Q: What is the target, and where does the binder sit?

A: It is a phosphoglycolate phosphatase from an unclassified Bacillus. The site combines a proline-rich loop with neighbouring helices. All structures and binding outcomes here come from computation rather than measurement.

Q: The target sequence is: MNFLWDFDGTIFDTYPSYTKLFREVTGNRIPEEEVRSQLKVSFGHAFSYFKLTEEESARMRREVRLIGVDAFKLFPGIEEVLKMADTNVIMTHKEKEDVQKVLEHHGLYHYFTEIVGQEDGFPRKPDPQAYRYLHDKYRIDLAIGDRALDLEPARILGIRTLSFQNRNSDADYYLDDYRDFEKKVWPLLEK

The starting minibinder, 63 residues long, is: MTPRERRYARLARQVLEQAERQGLSEEFARYPLATLAVLAKIQDGDGVPVTPQTLIDYLQDPR

Backbone model:
Amino acid sequence: MNFLWDFDGTIFDTYPSYTKLFREVTGNRIPEEEVRSQLKVSFGHAFSYFKLTEEESARMRREVRLIGVDAFKLFPGIEEVLKMADTNVIMTHKEKEDVQKVLEHHGLYHYFTEIVGQEDGFPRKPDPQAYRYLHDKYRIDLAIGDRALDLEPARILGIRTLSFQNRNSDADYYLDDYRDFEKKVWPLLEK
Amino acid sequence: MTPRERRYARLARQVLEQAERQGLSEEFARYPLATLAVLAKIQDGDGVPVTPQTLIDYLQDPR
């Protein structure tokens, strides 16, 4: 079984750290939950929604890359799922170099055969080109993500999908806790 | 097609028309209409106001 992963909100619970930084950049005037919900749409959307200045937006984009690797928490049970796959690959809009640093710090980098990141120049999700590249190379059995944006490229290509902590996306499978993956999802993948 | 699917297909065509008016035709020619319609569906599901400009802005955003 070969798995394709998003990074943010899927492998690591990164949005609390992004929310904290965004609030700091904007003077801590905006409630945490409001910031988080708009950031999960996209950074550019959040900048427009809250009417950030160019200086605030530039600061956010620069400083998000400076967040310490130890600030990002793993979702419980993720390593057990990674061990079940023959191949794990990542497709993310995040910088590939930054993803590698986080994975190395947490001792997880060796589980991943390839990381497609911002530097690779693929069109943004939901365009399927990056997913097609990885699928042609590795024959992906399951694409895993927390947003419809992560799953729709896989659905276009006929790749099975798992929606993590998101009941609103169209997916083949739904999971809220990776500790349940072996019991709830794995038997369905094996047929 | 459902009425929502027809709306997303219309928005996808309007993206290409608006991109052309902004001088972005070469950049946006690479996107199939089906991809643009899927993006419109995703933004609508996220509660984002969906316009040709919001789709253009998203696709030009590096993040």

What happens with L to D at binder position 39?

A: L39, in the third helix, rests against target P126. The mutant ranks far lower than the parent sequence, meaning the best design so far, and cannot be placed confidently on the target. Burying a carboxylate against a nonpolar proline ring is probably costly.

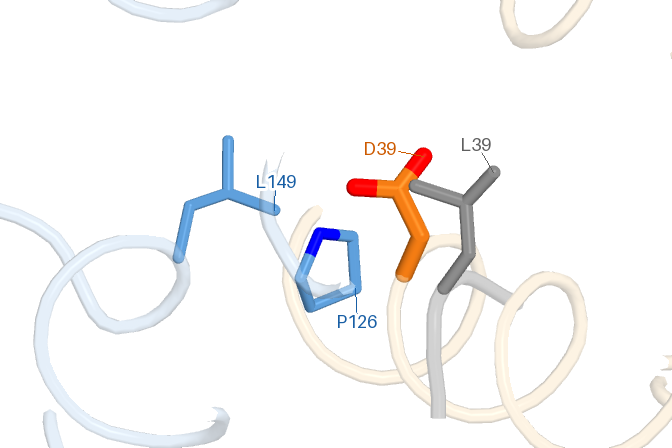
L to D at position 39 near target P126 and L149, with the old side chain gray, the new one orange and target residues blue. Dashes in these pictures mark polar contacts in a single prediction; some don't hold up in repeat predictions, and the text doesn't count them.

Q: What about V to T at position 38 with Q to F at position 43?

A: V38 touches target P126 and E152, while Q43 has no consistent partner. This mutant ranks higher and becomes the parent sequence. T38 keeps both contacts, and binder F43 reaches target V41. Hydrogen bonds also appear from binder Y31, T35 and D57 to the target's R124 backbone, D127 and S48, respectively. Added nonpolar packing may help, as may a hydroxyl near glutamate, but their effects cannot be separated.

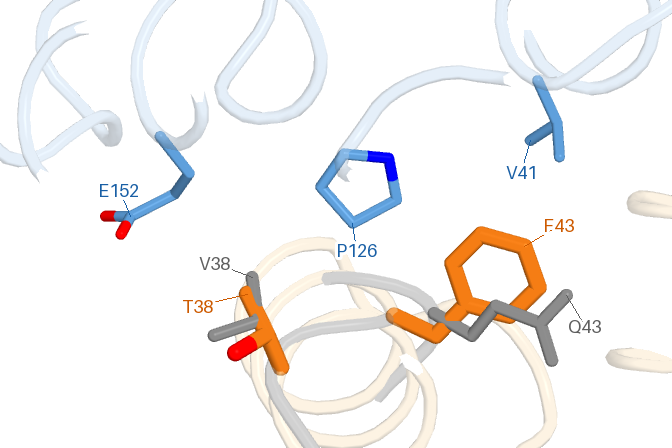
V to T at position 38 and Q to F at position 43, with target V41, P126 and E152.

Q: And R to A at position 4 with E to P at position 27?

A: Neither original residue engages the target steadily. The pair ranks higher, and both mutations are carried forward. The new residues also stay off the interface, though binder R63 gains packing with target E95. An effect on the binder's own fold is possible, but the contacts offer little explanation.

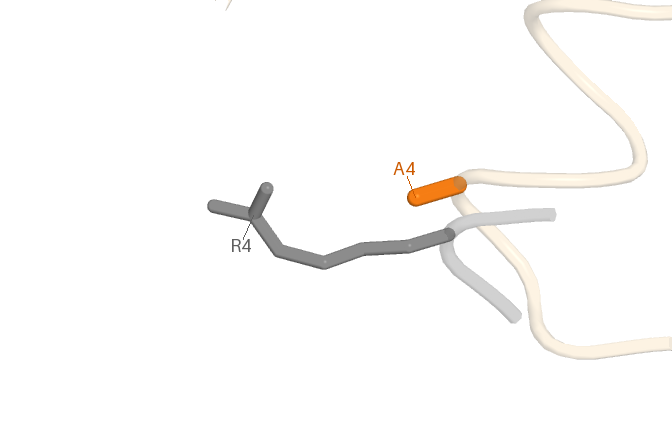
R to A at position 4, with no target residue close enough to draw.

Q: How do T to E at position 35 and T to P at position 38 fare?

A: Both threonines lie against target P126, with T35 also meeting target D127 and T38 meeting target E152. The result ranks far lower. E35 puts a negative charge beside target D127, P38 keeps only target E152, and binder R30 and Y31 leave target P123. Charge repulsion and a proline-distorted helix are both plausible causes.

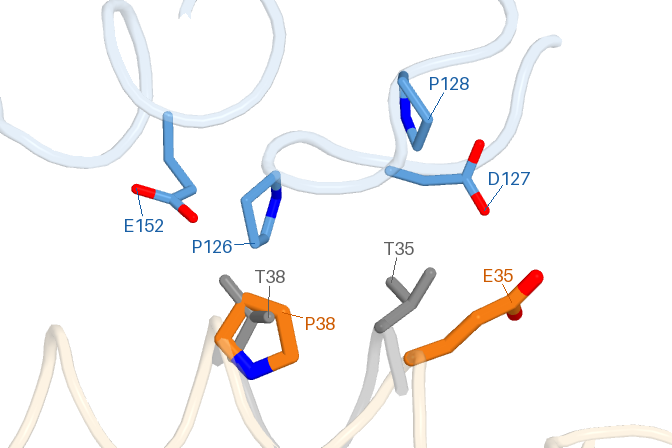
T to E at position 35 and T to P at position 38, with target P126, D127 and E152.

Q: What does R to H at position 63 do?

A: This terminal arginine touches target F43, V64, K94 and E95, forming a salt bridge with E95 despite the lysine's nearby positive charge. Histidine ranks lower. It retains only target F43, presumably because a shorter, mostly neutral side chain cannot replace arginine's reach and charge.

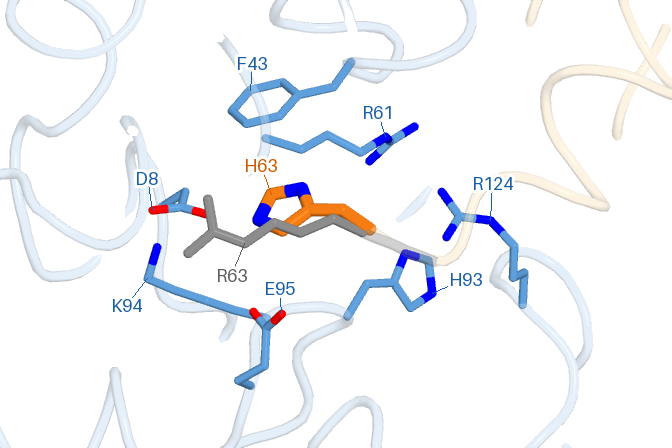
R to H at position 63, with target F43, K94 and E95.

Q: Suppose we take R to E at position 30 and Q to E at position 60?

A: R30 hydrogen-bonds to the backbone of target G121 and leans on target P123; Q60 has no stable contact. The mutant ranks about level, so the parent sequence stays. Neither glutamate engages the target, and binder D61 and R63 lose some packing, but binder K41 gains a salt bridge to target E152. Either R30's contacts matter little or the changes offset each other.

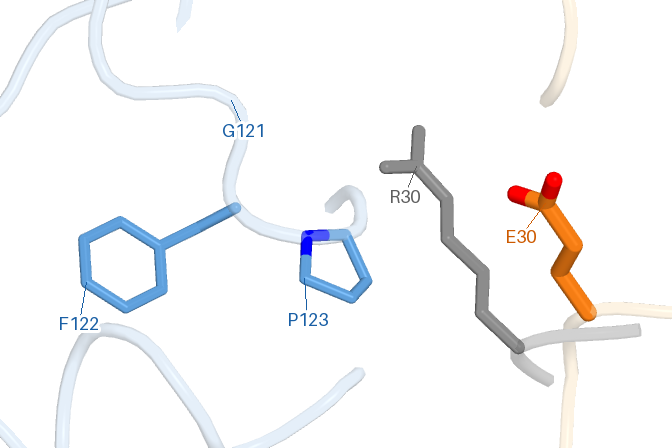
R to E at position 30, beside target G121, F122 and P123.

Q: And R to Q at position 30 with V to N at position 48?

A: R30 meets target G121 and P123, and V48, in a binder loop, meets target V41. This combination ranks lower. Q30 keeps only the proline contact, while N48 just grazes target Q38 and V41. A polar amide probably suits that valine poorly, though neither mutation is isolated.

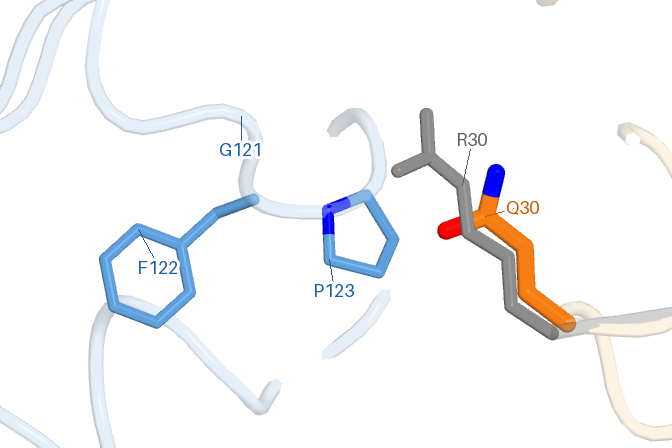
R to Q at position 30, near target G121 and P123.

Q: What of R to L at position 30 with Y to V at position 58?

A: R30 has those same partners. Y58, in the fourth helix, lies against target S42, R124, K125 and L149, and hydrogen-bonds to the K125 backbone. The mutant ranks far lower. L30 still touches target P123, but V58 keeps only packing with target S42 and its own backbone bond to target R124. Losing tyrosine's ring and hydroxyl is the likelier cause, since R30's contacts can disappear without an overall penalty.

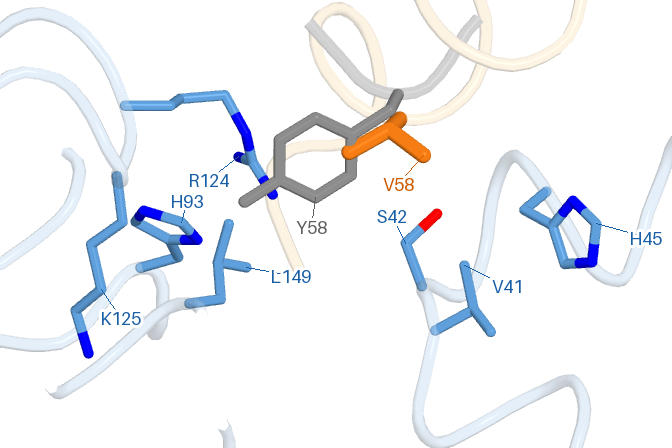
Y to V at position 58, with target S42, R124, K125 and L149.

Q: How about R to P at position 30 and T to L at position 38?

A: R30 contacts target G121 and P123, and T38 contacts target P126 and E152. The ranking is essentially unchanged, and neither mutation is kept. P30 disengages, while L38 retains both partners and adds target I156. Position 38 seems to have room for a larger side chain, whose packing may balance losses elsewhere.

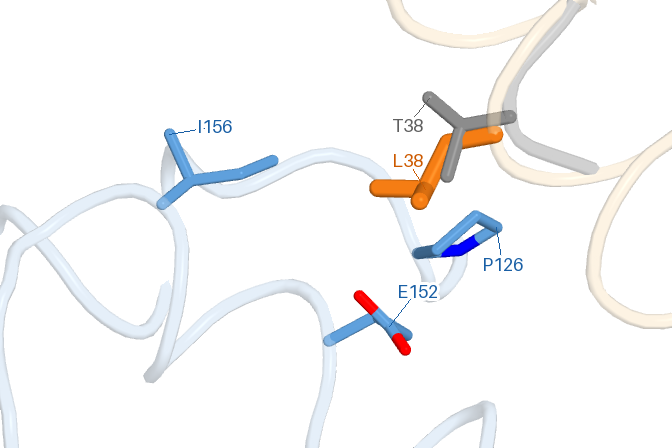
T to L at position 38, with target P126, E152 and I156.

Q: What follows from R to W at position 30 and D to N at position 57?

A: R30 hydrogen-bonds to target G121, and D57 to target S48. Together the mutations rank lower. W30 rests on target P123, N57 only brushes target S48, and binder Y58 and D61 lose some packing. Asparagine may accept the serine's hydrogen bond less well, although the bulky tryptophan could also contribute.

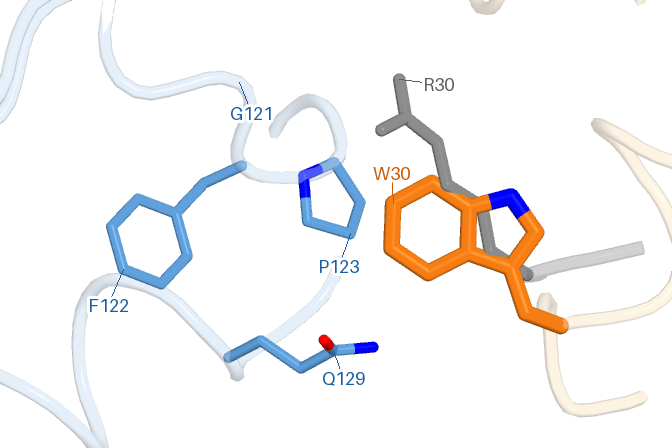
R to W at position 30, with target G121, P123 and Q129.

Q: And I to Y at position 42 with P to L at position 49?

A: I42 nestles among target P126, A148, L149 and E152, while P49 scarcely reaches target H45. This mutant ranks far lower. Y42 gains a hydrogen bond to target E152 but loses target P126 and L149, and L49 has no steady partner. Binder R30, Y31 and T35 also lose contacts. Tyrosine may be too large here, and removing proline may loosen the binder's loop.

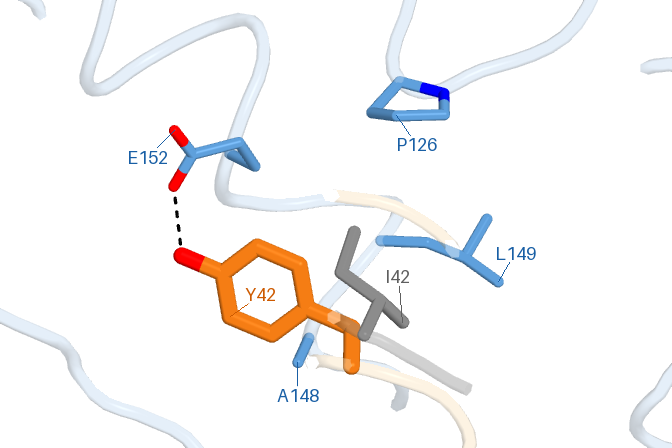
I to Y at position 42, among target P126, A148, L149 and E152.

Q: What about L to V at position 39 with P to F at position 49?

A: L39 sits on target P126, and P49 skims target H45. The pair ranks far lower. V39 still touches that proline, but binder T35 no longer does, and F49 finds no lasting contact. Valine is shorter and less suited to helices than leucine, which may matter, as may the loss of the binder's proline.

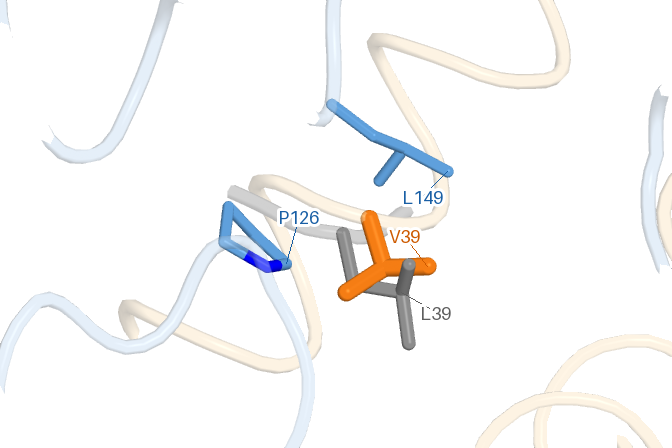
L to V at position 39, with target P126 and L149.

Q: What happens with L to F at position 55?

A: L55, in the fourth helix, makes no regular target contact. Phenylalanine ranks higher and joins the parent sequence. It also stays off the target, but binder K41 gains a salt bridge to target E152 and binder D57 settles against target S48, while binder D61 and R63 shed some packing. The benefit is probably indirect, perhaps through how the binder's helices fit together.

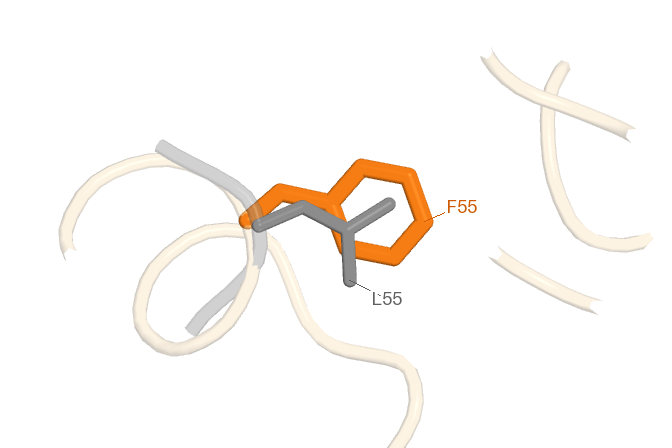
L to F at position 55, with no target residue near enough to show.

Q: And T to R at position 35 with V to I at position 48?

A: T35 touches target P126 and hydrogen-bonds to target D127; V48 touches target V41 and H45. Against the new parent sequence, the mutant ranks far lower. R35 forms a salt bridge with target D127, yet binder R30 and Y31 come away from target P123, and I48 loses target H45. Arginine's bulk may disturb the fit more than its charge helps, though isoleucine could share the blame.

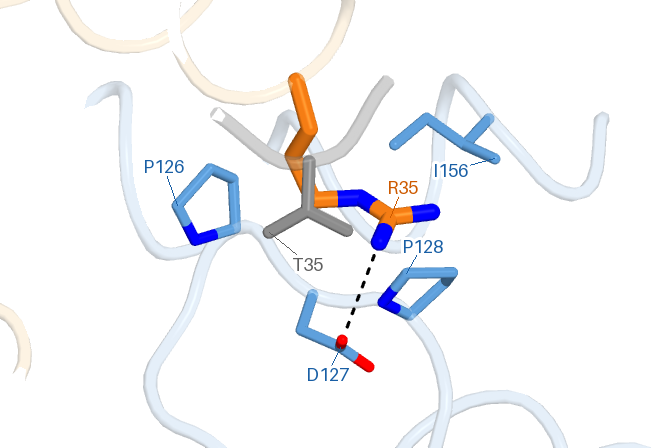
T to R at position 35, with target P126, D127 and P128.

Q: How do D to S at position 61 and R to K at position 63 compare?

A: Binder D61 forms a salt bridge with target R61 and hydrogen-bonds to the backbone of target F43 and G44. Binder R63 pairs with target E95. The mutant ranks about the same and is not adopted. S61 loses its salt bridge but keeps the hydrogen bonds, and K63 preserves the charge pair, suggesting that these retained interactions matter more.

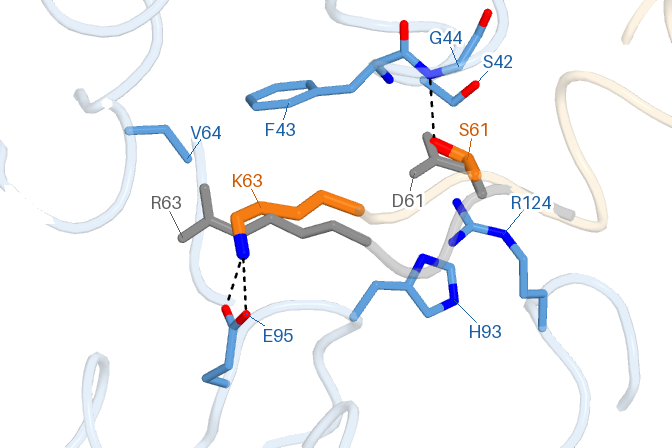
D to S at position 61 and R to K at position 63, with target F43, G44 and E95.

Q: What of R to L at position 7 and A to P at position 34?

A: Neither original residue has a steady target partner. The ranking holds roughly even, leaving the parent sequence in place. Contacts are unchanged too. Proline may be tolerated because position 34 lies early in its helix.

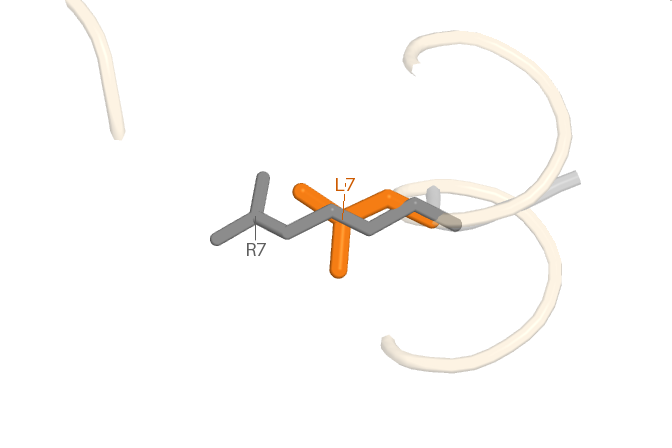
R to L at position 7, with no target residue within drawing range.

Q: And R to K at position 30 with V to L at position 48?

A: R30 engages target G121 and P123, and V48 engages target V41 and H45. This one ranks lower. K30 loses the hydrogen bond and hardly reaches the proline, while L48 keeps both partners. Other mutants lose R30's contacts without dropping, so leucine's shape may be responsible, but the contacts do not settle it.

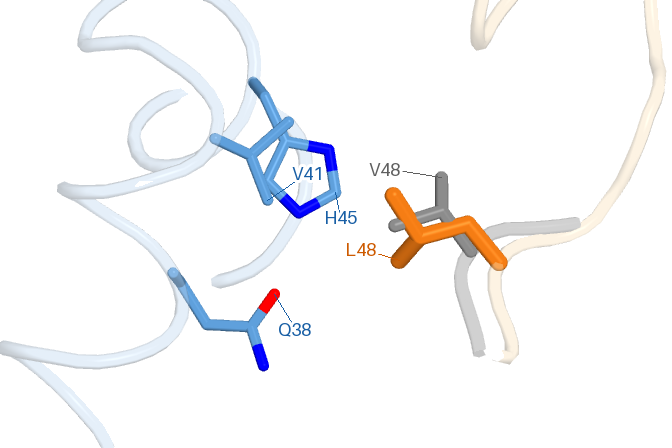
V to L at position 48, with target Q38, V41 and H45.

Q: What does L to F at position 39 do?

A: L39 presses against target P126. With phenylalanine, the design ranks lower. The ring reaches target K125 as well, but binder Y58 loses its packing there and its backbone bond to target R124. The larger side chain seems to compete with the tyrosine.

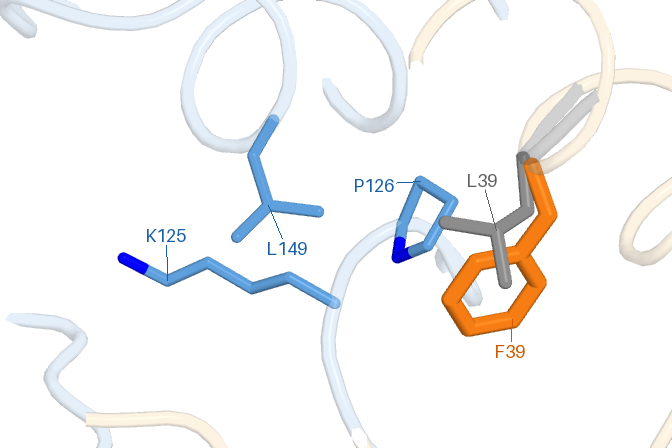
L to F at position 39, with target K125, P126 and L149.

Q: Which design ranks highest overall?

A: It carries R to A at position 4, E to P at position 27, V to T at position 38, Q to F at position 43 and L to F at position 55. It ranks far higher than the start, with a confidently predicted interface.

Its sequence is: MTPAERRYARLARQVLEQAERQGLSEPFARYPLATLATLAKIFDGDGVPVTPQTFIDYLQDPR

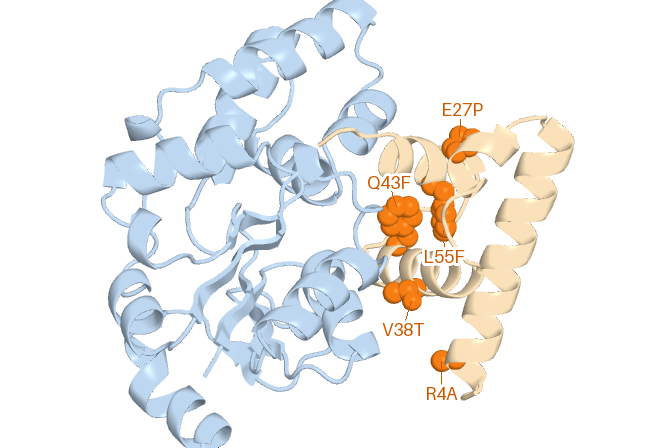
The final complex, with the target pale blue, the binder pale orange and side chains that differ from the start as orange spheres.

Q: What does this target want from a binder?

A: The predictions favor a close fit around the target loop from P123 to D127: leucine at binder position 39, isoleucine at 42, tyrosine at 58 and a small polar threonine at 35. Around these they favor valine at 48, proline at 49, aspartate at 57, a hydrogen-bond acceptor at 61 and a long positive side chain at 63, with phenylalanine at 55 away from the interface. Positions 30 and 38 appear more adaptable.

The evidence is clearest at 39, 55 and 63, since the rest comes from paired mutations. The predictions argue against aspartate or an aromatic ring at 39, long charged residues at 35, proline at 38, extra bulk at 42 and a small side chain at 58. They tend not to reward a new contact that displaces its neighbours.